How does a binder grip a surface made largely of loops? This site on a DUF4189 domain-containing protein from Thiothrix mixes tyrosines, prolines and leucines with charged side chains and exposed backbone. A binder has to cover the greasy parts without leaving polar groups buried and unpaired. Every structure and every effect on binding described here comes from computer prediction, with nothing measured.

The target sequence: MLRLRTIAWLMSLSWLAMLPVSLAAKPAPAPANLIKVYKYQGSLQCQGGGEPLAKMRRQLIKRGVKVLAGQCGVDGLIYPAVCGAPDGHINIFTIQRQSLVKAQSQGFDLLRNLPDAQVTYCKPAP

The starting binder, a nanobody: EVQLVESGGGVVQPGGSLRLSCAASGSIFRILNAYWYRQAAGIERELIATISNTGTAKYVDSVKGRFTISRDNSENTMYLQMNSLRAEDTGLYYCAAIVRLRGYAGFYWGQGTLVTVSS

Co-folded model of the target and the binder:
């Protein structure tokens, strides 16, 4: 009884003490024929908005880009905690290398150009 | 270090026009997304316009049709053309941008330029 309570307390405290603010993992490197690109969702602090992952994937597919994977992420930048400031949220897609120019015409850029970017859970749809 | 410097503020009559500029300096590879904010006395800073890295602009309703955000990527400069100015447009105007440098990116603010619309 006492040992179980101390273990649960230590586990709870250990999780709180050992959880860094940014547990989001760095994006895995793409295979040699594939690249990762990103685009800002365009959401704002306090105000939400922006293009969700699924909608942005459909926009790429409509332009003839084969999308092999999609992930939500953040750019890893520091923003002031102010309503209306950017929140750093990005959509990340794995595409074929030959599709890069087509993706760039749609406002995407190489993910490696954001060296502090991290994969995150996608925000729930409103 | 990146600096954003606004210019073009001043005093103008109602119905007049001003063109604000925001010049970015430093070892900049590319400006990504850029923004104009304004702050009137006693009010929190508010976003008024955005422009994406591909030139797609969005506006809040209070300025739509009167203000135009634009960018010149070769000069690392953003603009706000303000037409049909009204007394309620008076305030301090800030630019902001997400900027890519060599090896990192950051979000930067300008120091603001004052716009006064009065007769």
């Amino acid at each position: 009884m006492l040992r179980l309570r101390t273990i649960a307390w230590l586990m709870s405290l250990s999780w709180l003490a050992m959880l860094p603010v940014s547990l989001a993992a760095k994006p895995a490197p793409a295979p040699a024929n594939l690249i990762k690109v990103y685009k800002y969702q365009g959401s704002l602090q306090c105000q939400g908005g922006g293009e969700p992952l699924a909608k942005m994937r459909r926009q790429l597919i409509k332009r003839g880009v084969k999308v092999l994977a999609g992930q939500c992420g953040v750019d890893g930048l520091i923003y002031p905690a102010v309503c209306g400031a950017p929140d750093g949220h990005i959509n990340i897609f794995t595409i074929q290398r030959q599709s890069l120019v087509k993706a760039q015409s749609q406002g995407f850029d190489l993910l490696r150009n954001l060296p502090d970017a991290q994969v995150t859970y996608c925000k729930p749809a409103p | 270090e990146v600096q954003l410097v606004e210019s073009g503020g001043g005093v103008v009559q109602p119905g007049g026009s001003l063109r604000l500029s925001c010049a970015a300096s430093g070892s900049i590879f590319r400006i990504l997304n850029a923004y104009w904010y304004r702050q009137a006395a006693g009010i929190e800073r508010e976003l008024i316009a955005t422009i994406s890295n591909t030139g797609t602009a969005k506006y809040v309703d209070s300025v739509k049709g009167r203000f135009t955000i634009s960018r010149d990527n070769s000069e690392n400069t953003m603009y706000l053309q303000m037409n049909s100015l009204r007394a309620e447009d008076t305030g301090l105007y800030y630019c902001a941008a997400i900027v890519r440098l060599r090896g990192y990116a950051g979000f930067y603010w300008g120091q603001g330029t004052l716009v006064t619309v009065s007769s």

Residues are numbered sequentially along each chain, without an antibody numbering scheme. At the start, the binder's Y35, I98, F107 and W109 share a patch formed by target Y40, Y79, P80 and P86. Binder Y37 hydrogen-bonds to the backbone of target G84, and binder R100 forms a salt bridge with target D109. Each variant carries substitutions in the binder and is compared with the baseline, the best design so far.

What does A105V, a slightly larger side chain in CDR3, do?

Result: predicted affinity is higher, and this becomes the baseline. Alanine rests on target L77, whereas valine meets L114, a leucine its branched hydrocarbon plausibly suits. Elsewhere, binder N53 gains contact with target G107, and binder I98 trades target Y79 for P86.

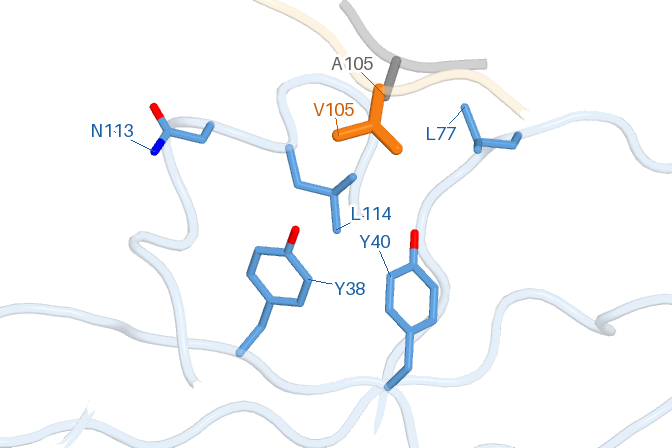
A105V, with the old side chain gray, the new one orange, and target residues including L77 and L114 blue. Here and below, any dashes link polar atoms that lie close in one sampled model; a bond that most other predictions lack is treated as absent in the text.

How does T54V in CDR2 fare?

Result: the variant ranks far lower. Threonine lies against target Q106, but with valine the binder cannot be placed reliably. The two side chains are similar in size, so the hydroxyl may matter beside this polar residue.

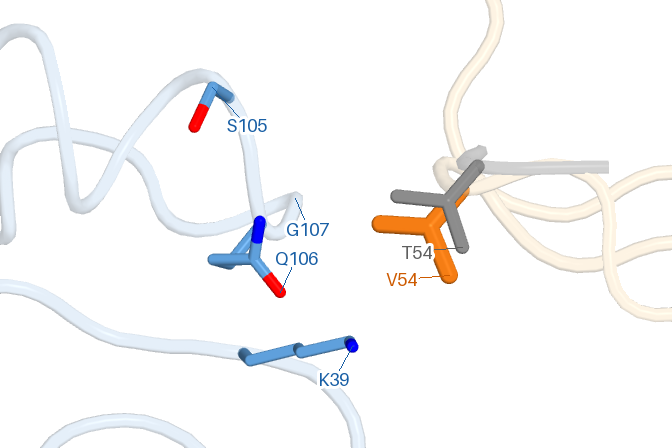
T54V laid onto the baseline pose, near target K39, Q106 and G107.

What about a bigger ring in CDR1, with Y35W?

Result: the modelled interface deteriorates sharply. Tyrosine sits against target P86, a common pairing of aromatic ring and proline. Tryptophan yields no dependable pose, perhaps because its double ring does not fit.

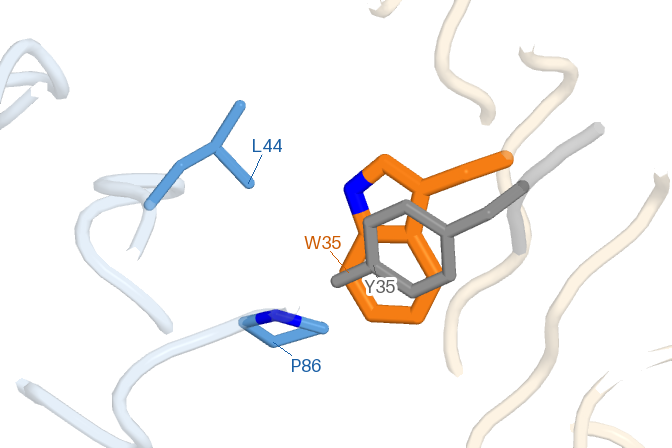
Y35W beside target L44 and P86.

And a smaller side chain there, Y35V?

Result: this is expected to be a much weaker binder. Its placement is uncertain, and valine may be too short to cover target P86. Together, the two substitutions suggest a need for tyrosine's particular shape.

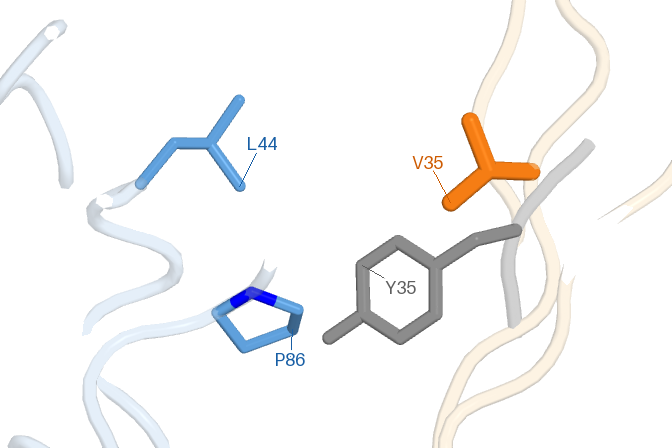
Y35V beside target L44 and P86.

What happens with I98M in CDR3?

Result: predicted affinity is far lower. Isoleucine touches both Y40 and P86 on the target, while the methionine variant has no convincing pose. A flexible, unbranched chain may fill that space less well.

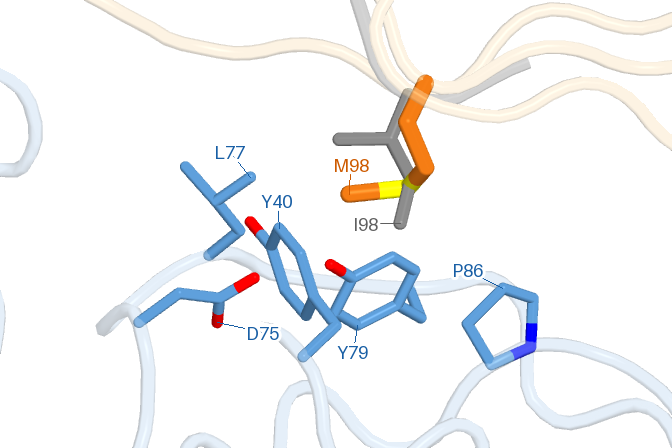
I98M among target residues including Y40, Y79 and P86.

Does Y104L, also in CDR3, make a difference?

Result: it ranks far lower. Tyrosine only grazes target N113 and P115, leucine finds no consistent partner, and binder V105 picks up target L77. These small changes do not explain so large a drop.

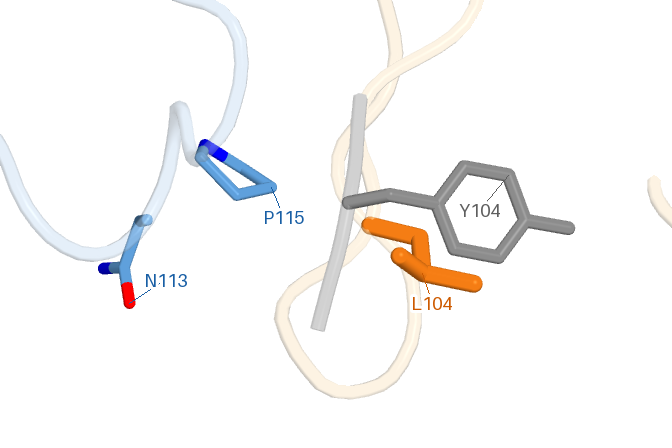
Y104L with target N113 and P115.

What if T54V is paired with the reversion V105A?

Result: the modelled interface deteriorates, though less than with T54V alone. In a shifted pose, position 54 leaves target Q106 for Q104, G107 and D109. Position 105 gives up target L114 and merely brushes L77 and D116, while binder I98 loses target P86. The new CDR2 contacts apparently do not make up for the lost packing.

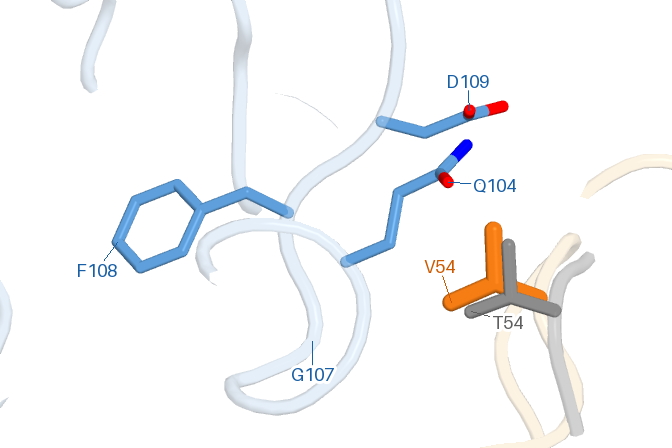
T54V near target Q104, G107 and D109, with the old binder laid onto the new pose.

How does F107I, an aliphatic side chain in place of a CDR3 ring, compare?

Result: a much weaker binder is predicted. Phenylalanine nestles against target Y79, P80 and P86, and isoleucine leaves the pose unresolved. This cluster of rings probably favors a flat aromatic face.

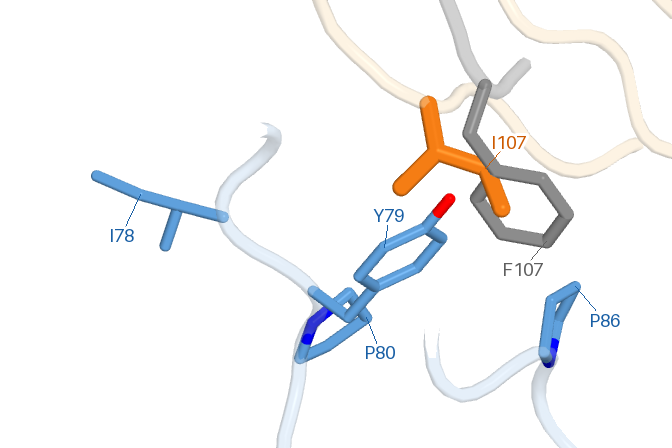
F107I with target I78, Y79, P80 and P86.

What about the longer, more flexible F107M?

Result: this too ranks far lower. No reliable pose emerges to replace the contacts with target Y79, P80 and P86, which suggests that hydrophobicity alone is not enough here.

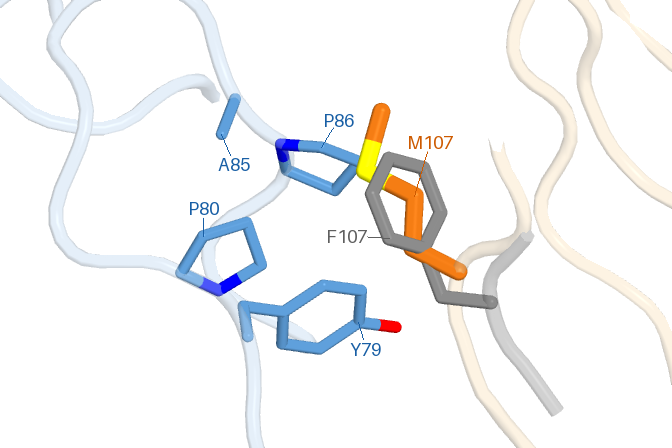
F107M laid onto the baseline pose, by target Y79, P80 and P86.

What do G106M and F107D do together?

Result: predicted affinity falls steeply. In the baseline, glycine skims target L77 and phenylalanine covers the ring cluster, but the variant cannot be positioned with confidence. A charge on that nonpolar patch is a likely cost, though replacing the flexible glycine could also contribute.

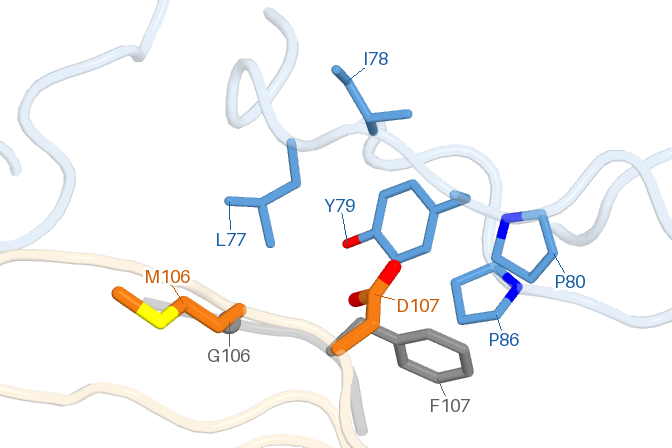
G106M and F107D laid onto the baseline pose, near target L77, Y79, P80 and P86.

What does one more carbon, V105L, bring?

Result: the modelled interface deteriorates badly. Valine contacts target L114, whereas leucine gives no trustworthy pose. Since valine also outranks alanine, the position seems to have a narrow preference for size or branching.

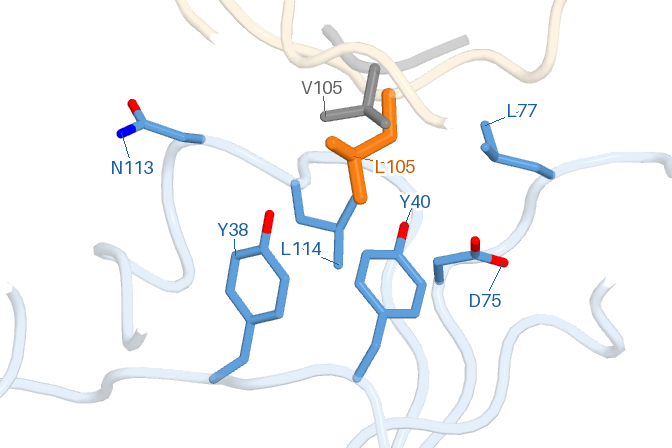
V105L laid onto the baseline pose, among target residues including Y40, L77 and L114.

How do two acidic substitutions, N33D in CDR1 and S52D in CDR2, fare?

Result: the variant is expected to be a stronger binder, and both join V105 in the baseline. Position 33 grazes target Y40 before and after. Position 52, previously without a stable partner, now lightly touches target K39, and binder V105 adds target L77. Attraction to the lysine is plausible, but no salt bridge appears and neither substitution is tested alone.

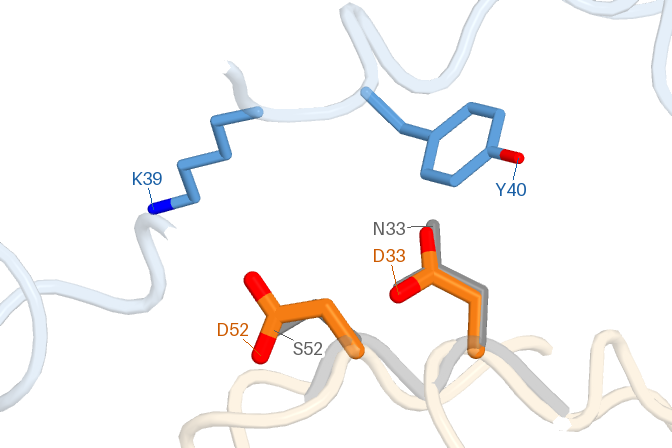
N33D and S52D with target K39 and Y40.

What follows from R100K with Y104W?

Result: predicted affinity is much lower. Lysine keeps the salt bridge to target D109 but loses arginine's contact with N113, and tryptophan loses tyrosine's faint touch on target P115. Either substitution could be responsible, and retaining the salt bridge does not protect the pair.

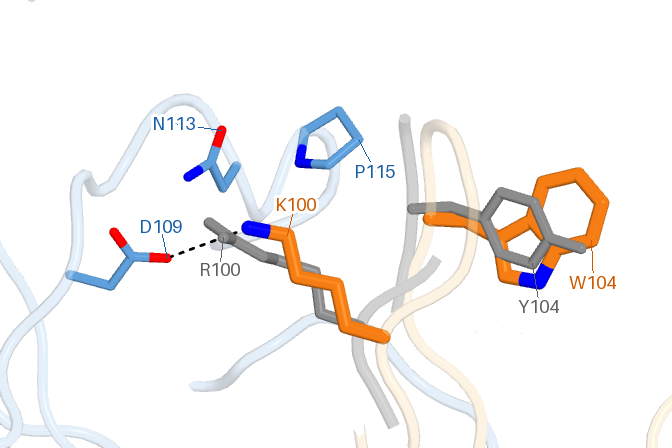
R100K and Y104W with target D109, N113 and P115.

And the neutral R100N on its own?

Result: it ranks lower. The pose moves, the salt bridge disappears, and asparagine only just reaches target D109 and N113. Arginine's length and charge probably let it serve both. The drop is milder than in the previous variant, hinting that Y104W contributes there.

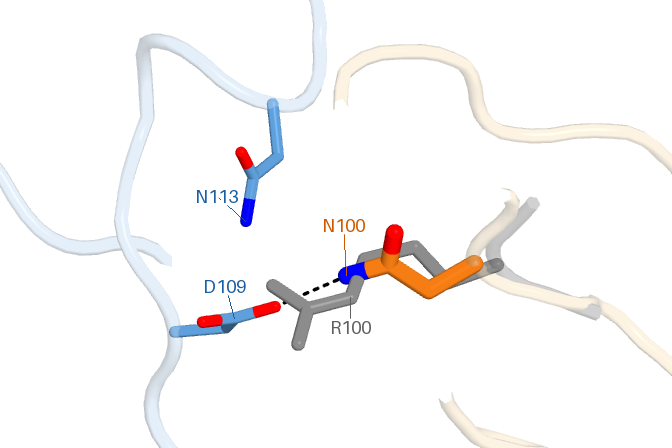
R100N with target D109 and N113.

What does another aspartate in CDR2, N53D, do?

Result: the modelled interface deteriorates greatly. Asparagine hydrogen-bonds to the backbone of target G107, while aspartate keeps only a glancing contact. A likely reason is that the amide can donate a hydrogen bond to a backbone carbonyl, which a carboxylate cannot.

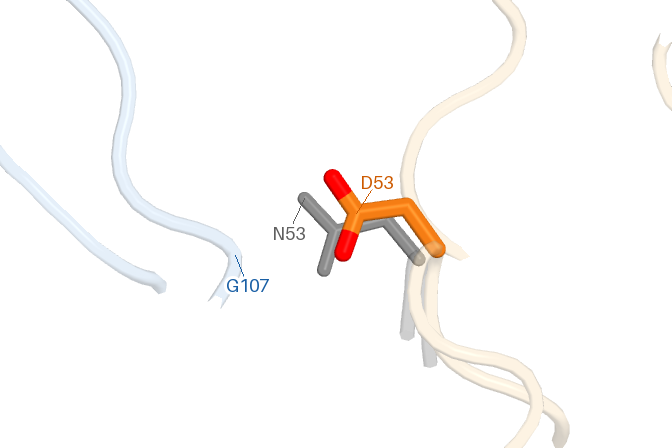
N53D beside target G107.

How does L32N, a polar replacement in CDR1, compare?

Result: predicted affinity is higher, and the substitution is kept. Leucine hardly reaches target Y38 and Y40, whereas asparagine settles against Y40, perhaps because a flat amide suits the ring. The gain comes even though binder L47 loses target L44 and binder V105 loses target L77.

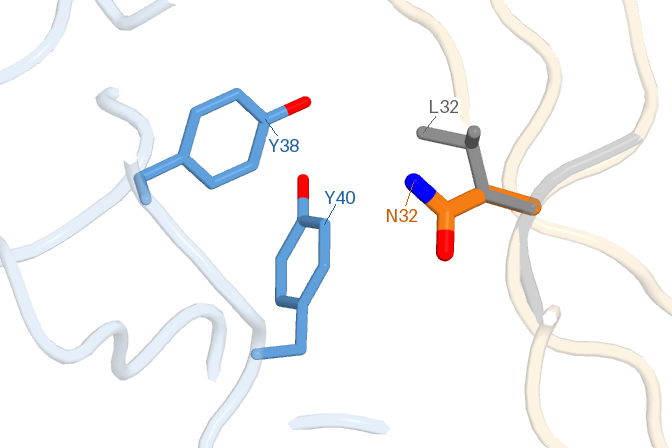
L32N with target Y38 and Y40.

That variant is the best overall, carrying L32N, N33D, S52D and A105V. It ranks far above the starting design, and its interface is predicted with confidence.

Its sequence: EVQLVESGGGVVQPGGSLRLSCAASGSIFRINDAYWYRQAAGIERELIATIDNTGTAKYVDSVKGRFTISRDNSENTMYLQMNSLRAEDTGLYYCAAIVRLRGYVGFYWGQGTLVTVSS

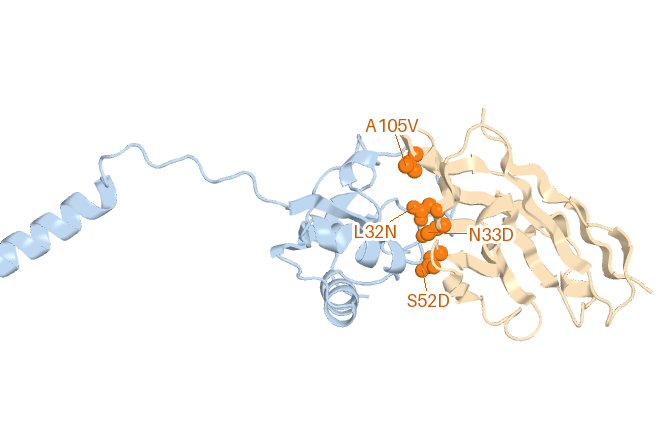
The final complex, with the target pale blue, the binder pale orange and side chains that differ from the start as orange spheres.

For this target, the predictions favor closely fitted side chains over the tyrosine and proline patch. That means binder Y35 on target P86, a branched I98 against target Y40 and P86, and an aromatic F107 across target Y79, P80 and P86. At binder position 105, valine suits target L114, outranking both alanine and leucine. Framework residues Y37 and W109 also contact target G84 and P80, respectively, though neither is varied.

Around that patch, the predictions favor specific polar partners: binder R100 for target D109 and N113, the amide of binder N53 for the backbone of target G107, binder T54 beside target Q106, and binder N32 against target Y40. Aspartates at binder positions 33 and 52 are favored as a pair. The changes to avoid are resizing the fitted hydrophobic side chains, removing the ring at 107, putting an acid at 53 and replacing Y104, which appears to matter more than its light contacts suggest.